Q: The target is a bacterial cupin: MGEIFEKEDRVDGWVLYILKDRDMRARVRHLNPAAEMGLHSTEGWEEFIHIIGGSGEVFTKPPLSRGQWKSVERGWTFYLHKNTEHCLKASEDGMTYLAVVVRDGFRWRDEKRTTLGDILKDLKSYIKERI

The starting minibinder is: MEELEEELEELDEEIEELQEELRKKMIDVHEKQKKNPKRASASKEDDEEIRDIFKMIFELRKLNKEYREVIEELIEAL

A: All structures and binding effects here are predictions, not measurements, and may be mistaken.

Q: The first design mutates the binder from I to F at position 53 and L to M at position 78. I53 touches target F48, and L78 touches target K124 and I127. What is the outlook for complex formation?

A: It is predicted to be disfavoured, so the starting design remains the incumbent. F53 adds target H50 and L98, while M78 loses target I127. The ring may crowd the target's strands, though either mutation could be responsible.

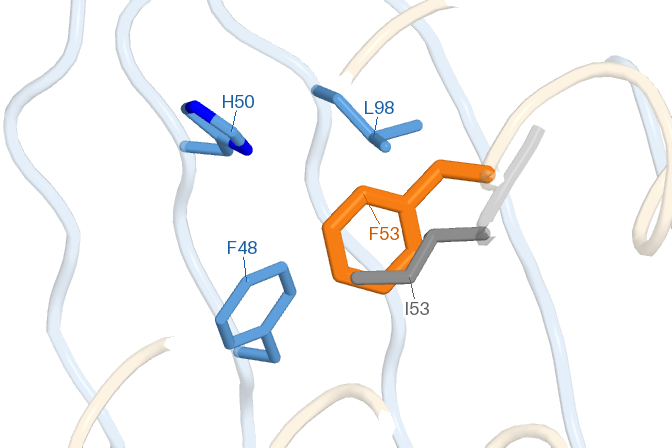
I to F at position 53, with the old side chain gray, the new one orange, and target F48, H50 and L98 blue. In every panel, a dashed line is a polar contact in that particular model; some don't hold up in repeat predictions, and the text doesn't count them.

Q: Next come E to R at position 16 and I to L at position 71. E16 grazes target W108, and I71 rests on target L116. Is binding up, down or flat?

A: Up, as predicted, and both mutations enter the incumbent. R16 hydrogen-bonds to the backbone of target R109, while L71 only brushes target L116. Arginine's long hydrogen-bond donor may help, but its share cannot be separated.

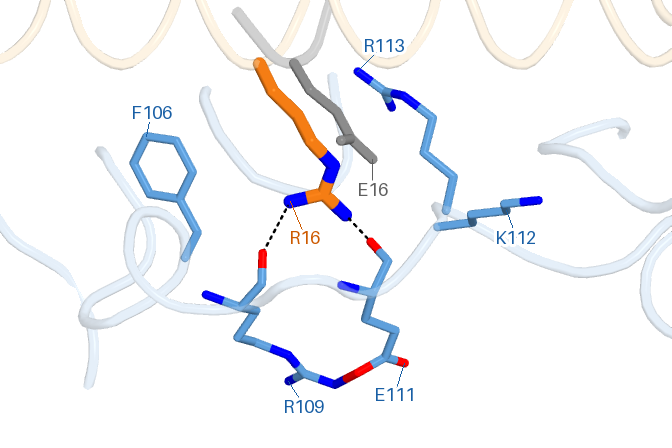
E to R at position 16, near target F106, R109 and R113.

Q: Will I to V at position 27 and L to Q at position 78 make the binder engage more strongly? I27 meets target Y79, and L78 now has no lasting partner.

A: No, it is expected to engage about as strongly, and the incumbent stays. The shorter valine still reaches target Y79 and Q78 stays free, which may explain the tolerance.

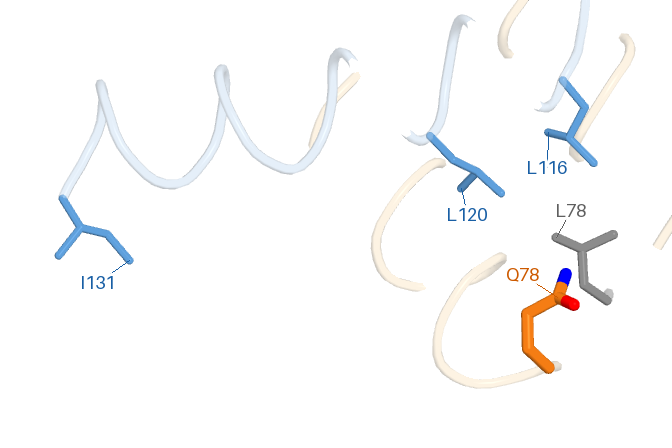
L to Q at position 78, with target L116, L120 and I131.

Q: Rate M to V at position 26 with R to K at position 61. M26 sits against target F48, Y79 and V100. R61 salt-bridges target E3, touches F5 and bonds to the I4 and I18 backbones.

A: The pair hurts predicted binding badly. V26 keeps the same neighbours, but K61 loses the salt bridge and the bond to target I4. Binder H30 also loses its bond to target T77. Those losses could matter, or short, branched valine may fill methionine's space poorly.

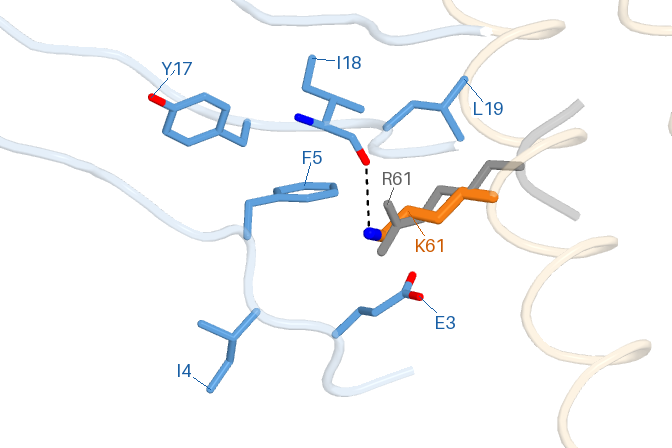
R to K at position 61, beside target E3, I4, F5 and I18.

Q: Would L to E at position 22 and L to F at position 71 disrupt binding? L22 lies against target M24, and L71 skims target L116.

A: Yes, modelled binding weakens. E22 still meets target M24, and F71 grazes target L123. Setting a charge against a greasy methionine is a plausible cost.

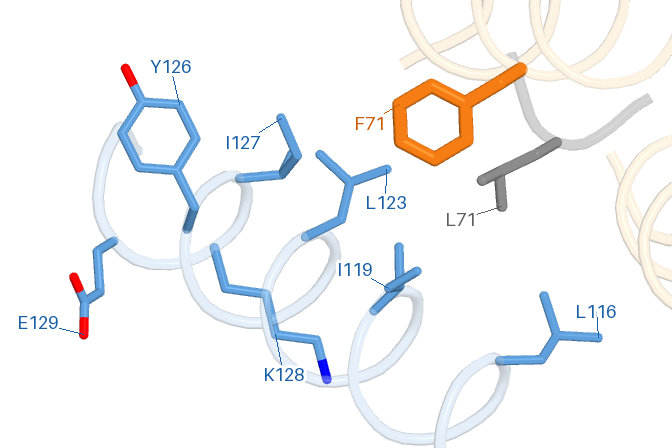
L to F at position 71, with target L116 and L123.

Q: Predict the effect of F to Y at position 54 and L to V at position 71. F54 contacts target L98, while L71 just reaches target L116.

A: Complex formation is predicted to be unaffected, so neither is kept. Y54 hydrogen-bonds to target H50 and touches I52 and L98, while V71 disengages. Binder D47 loses its salt bridge to target R74, so gains and losses may cancel.

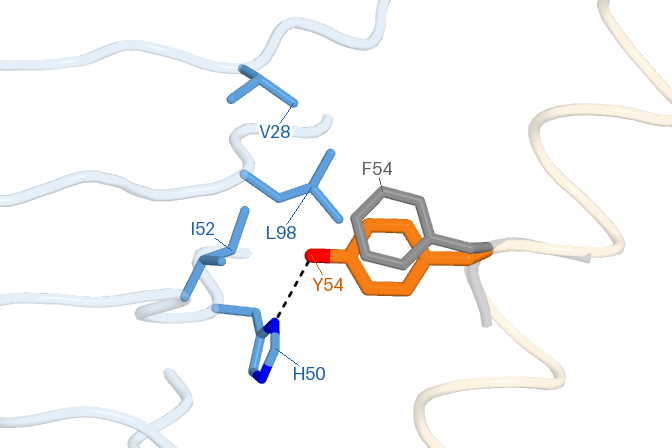
F to Y at position 54, among target H50, I52 and L98.

Q: Up, down or flat after H to D at position 30 and A to N at position 42? H30 bonds to the target's T77 backbone and touches F78 and Y79. A42 has no regular contact.

A: Flat, by the prediction, leaving the incumbent in place. D30 touches target Y79 and bonds to its backbone, perhaps compensating for the old bond. N42 finds no partner.

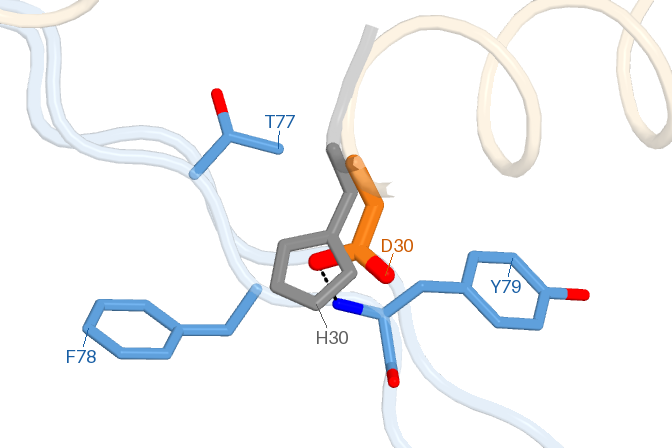
H to D at position 30, beside target T77, F78 and Y79.

Q: Will R to K at position 61 strengthen engagement alongside L to M at position 78? R61 holds target E3, I4, F5 and I18, while L78 is free.

A: No, computed binding is about as strong, and neither carries forward. K61 keeps only target F5 and I18, and M78 stays free. Since lysine is tolerated here, valine at position 26 probably drives the earlier large loss.

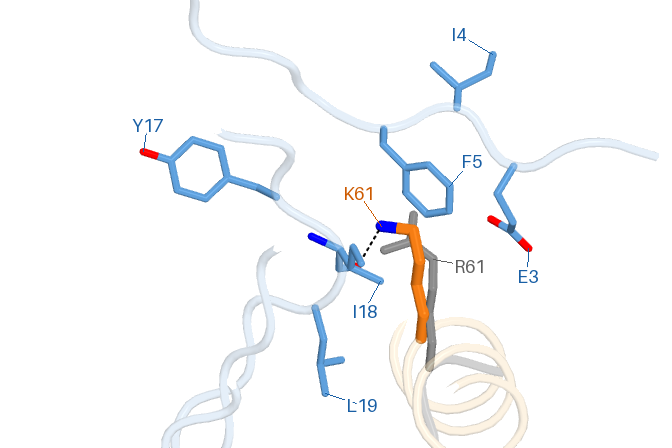
R to K at position 61, with target E3, F5 and I18.

Q: Rate M to E at position 26 with I to F at position 50. M26 nestles among target F48, Y79 and V100, and I50 meets target H50.

A: This is predicted to hurt severely. The binder cannot be placed reliably, so its new contacts are unknown. Burying a charge in a hydrophobic patch is a likely cause, though the bulkier F50 may contribute.

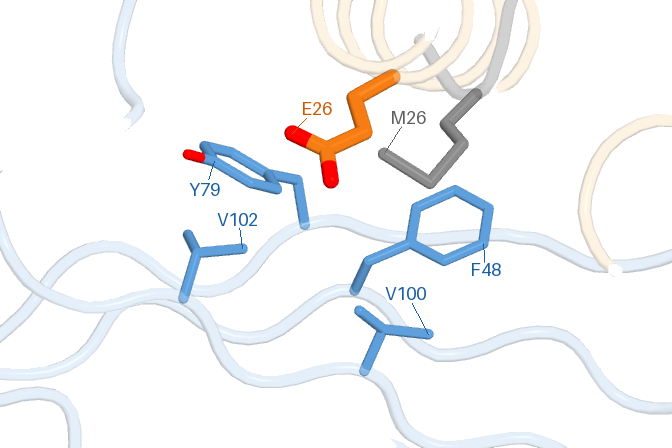
M to E at position 26, with target F48, Y79 and V100.

Q: Would E to R at position 5 and L to I at position 71 disrupt binding? E5 has no stable partner, and L71 brushes target L116.

A: No, predicted binding looks undisturbed, and the incumbent stands. I71 settles against target L123. R5 remains unengaged, probably why reversing its charge matters little.

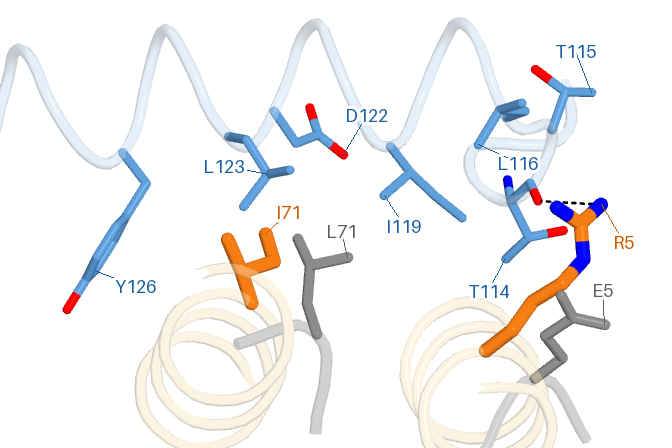
L to I at position 71 and E to R at position 5, with target L116, I119 and L123.

Q: What happens to complex formation with E to Y at position 5 and Y to D at position 67? E5 is free, and Y67 leans on target R113.

A: It is predicted to be strongly disfavoured. The binder docks differently, with Y5 against target K124 and K128, and D67 grazing target L120. Removing one ring or adding the other could drive the rearrangement.

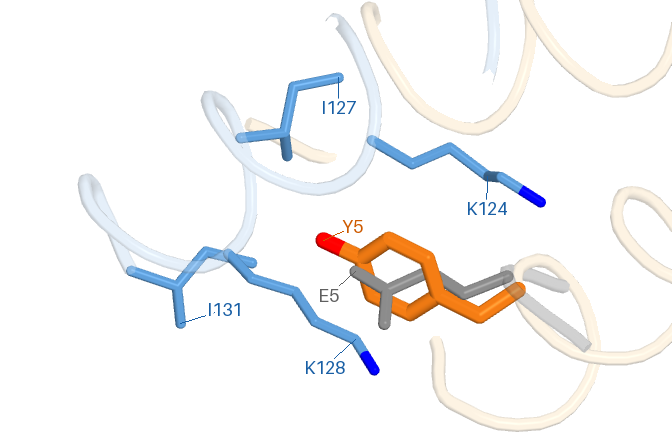
E to Y at position 5, near target K124 and K128, with the old binder overlaid on the new pose.

Q: Up, down or flat after E to Q at position 5 and N to Q at position 64? E5 lacks a partner, and N64 hydrogen-bonds to target D21.

A: Predicted binding is flat, so both are dropped. Q5 meets target I119. Q64 keeps the bond to target D21, touches L19 and bonds to the K20 backbone. The contacts do not explain the lack of gain.

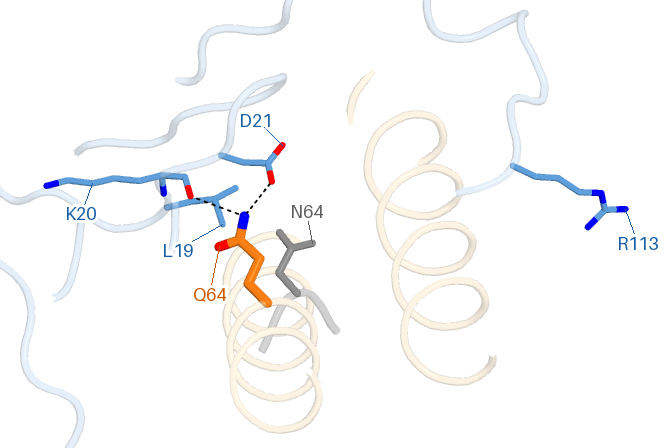
N to Q at position 64, beside target L19, K20 and D21.

Q: Will V to N at position 29 and L to A at position 71 tighten engagement? V29 lightly touches target F48 and T77, as L71 does target L116.

A: Yes, stronger binding is predicted, and this becomes the incumbent. N29 hydrogen-bonds to target T77, and A71 sits against target L123. Binder Y67 gains target Y126, though binder D47 loses its salt bridge. The amide plausibly suits threonine, and alanine may let the helices settle together, but neither effect is isolated.

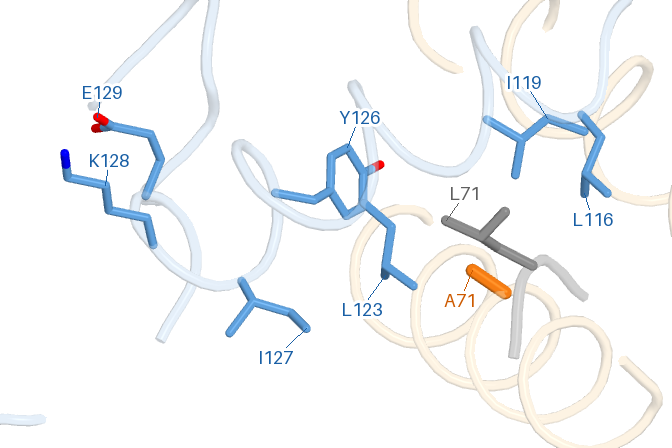
L to A at position 71, with target L116, L123 and Y126.

Q: Rate Q to M at position 19 with H to L at position 30. Q19 bonds to target D21 and touches M24. H30 bonds to the target's T77 backbone beside F78 and Y79.

A: It hurts computed binding. Both keep their neighbours, and L30 adds target F48, but neither side chain makes the old hydrogen bond. Binder N29 also loses its bond to target T77. Extra hydrophobic contact seems a poor exchange for these bonds.

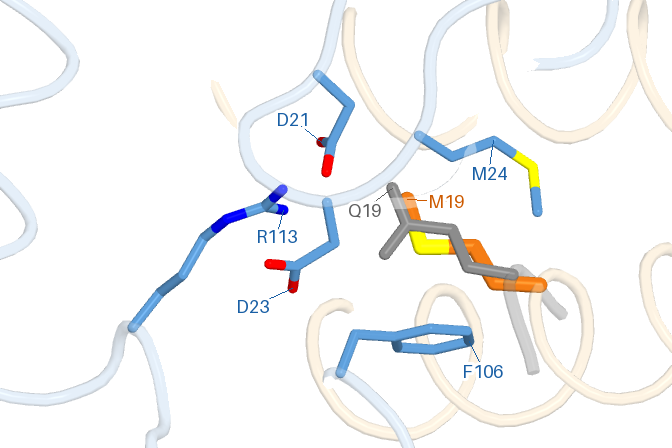
Q to M at position 19, near target D21 and M24.

Q: Would R to M at position 23 and M to F at position 26 disrupt binding? R23 salt-bridges target E46, and M26 contacts target F48, Y79 and V100.

A: Yes, a large disruption is predicted. M23 trades the salt bridge for target M24, F48 and V102. Binder F26 and I27 both miss target Y79, and binder N29 loses its hydrogen bond. The missing charge pair, a rigid ring replacing flexible methionine, or both may be responsible.

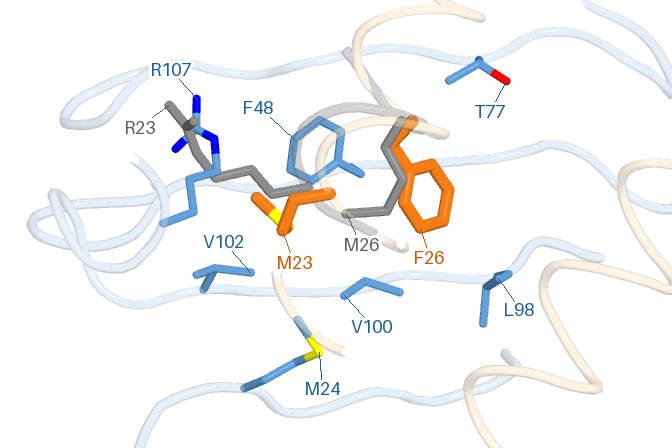
M to F at position 26 and R to M at position 23, with target M24, F48 and V100.

Q: Predict the outcome of R to W at position 16 and Y to N at position 67. R16 now lies near the similarly charged target R22. Y67 bonds to target D122 and rests on Y126.

A: Complex formation is expected to be disfavoured. The binder shifts, with W16 against target R109 and R113, and N67 skimming target L116. Binder A71 and I75 leave target L123. Losing tyrosine's hold may outweigh any relief from charge repulsion.

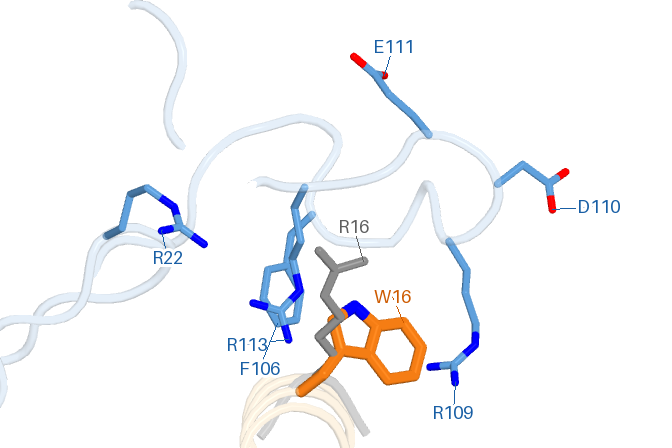
R to W at position 16, with target R22, R109 and R113.

Q: Up, down or flat after H to L at position 30 and F to I at position 58? H30 engages target T77, F78 and Y79, and F58 covers target F5 and I18.

A: Down, in the prediction. I58 touches target M1 and F5 but loses I18. L30 again adds target F48, while binder positions 29 and 30 lose their bonds to target T77, and positions 26 and 27 lose target Y79. The repeated pattern casts suspicion on leucine.

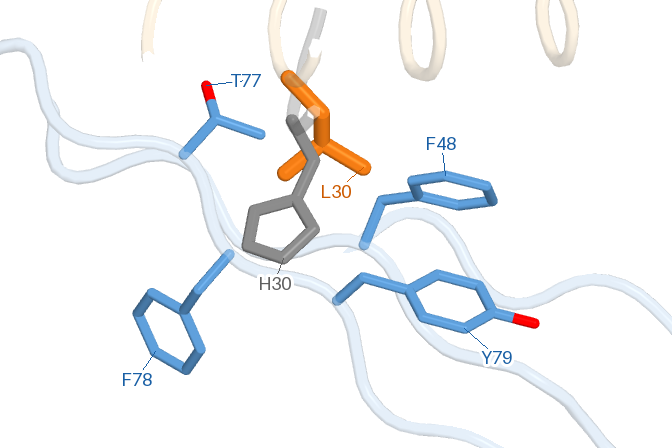
H to L at position 30, among target F48, T77, F78 and Y79.

Q: Will S to V at position 41 and N to R at position 64 give a stronger hold? S41 has no lasting contact, and N64 touches target D21.

A: No, the modelled hold is similar, and the incumbent remains. V41 meets target E73, and R64 salt-bridges target D21. The cost of taking those charges out of water may offset their attraction.

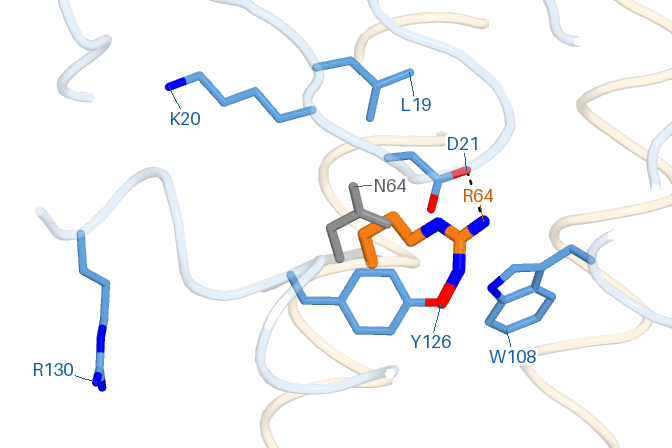
N to R at position 64, near target L19, K20 and D21.

Q: Rate E to I at position 9 with D to K at position 12. E9 grazes target T114, and D12 is unengaged.

A: Neutral, by the prediction, so neither is kept. Both new residues touch target T114 and I119, and K12 salt-bridges target D122. Binder A71 loses target L123, possibly cancelling the gain.

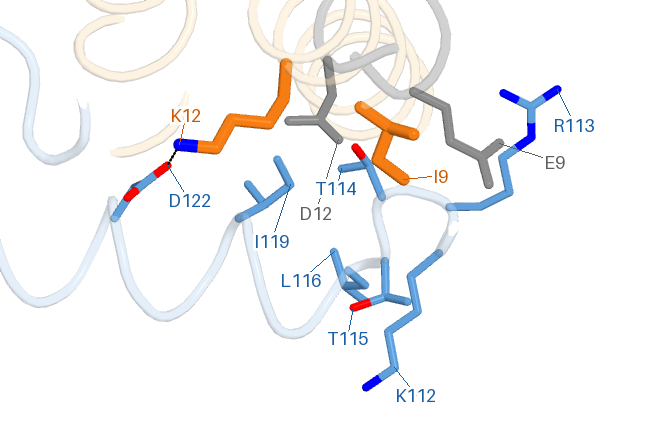
D to K at position 12 and E to I at position 9, with target T114, I119 and D122.

Q: Which design is best overall?

A: The incumbent with E to R at position 16, V to N at position 29 and I to A at position 71, by way of leucine. It is predicted to bind far better than the start: MEELEEELEELDEEIRELQEELRKKMIDNHEKQKKNPKRASASKEDDEEIRDIFKMIFELRKLNKEYREVAEELIEAL

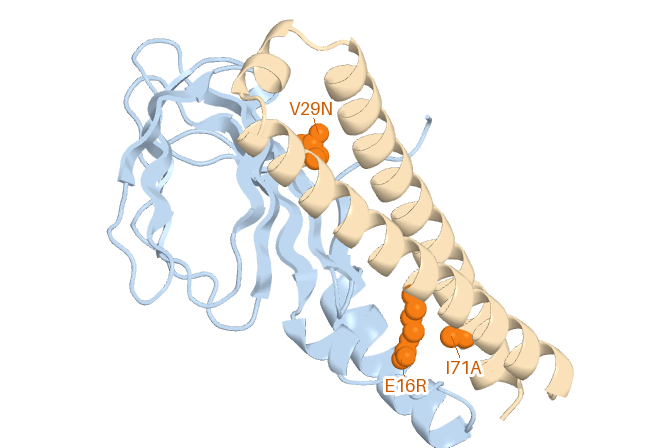
The final complex, with the target pale blue, the binder pale orange, and side chains that differ from the start as orange spheres.

Q: What does this target want from a binder?

A: The predictions favour a hydrophobic core edged with hydrogen bonds. On the binder's first helix, that means flexible M26 against target F48, Y79 and V100, flanked by nonpolar residues at 22 and 27. Polar side chains at 29 and 30 bond to the target strand around T77, while binder Q19 and R23 pair with target D21 and E46. Arginine at 16 accompanies a gain, though its backbone bond does not persist.

On the third helix, the favoured design lays hydrophobic I50, I53, F54, I57, F58 and L60 across the target's strands, with Y67 and a small A71 meeting the target helix around L123. Positions 61 and 64 tolerate some change.

The predictions disfavour designs with charged, branched or aromatic replacements at 26, leucine at 30, glutamate at 22, phenylalanine at 53 or small polar residues at 67. Because the mutations come in pairs, each preference is an inference, and extra contacts alone often bring no predicted gain.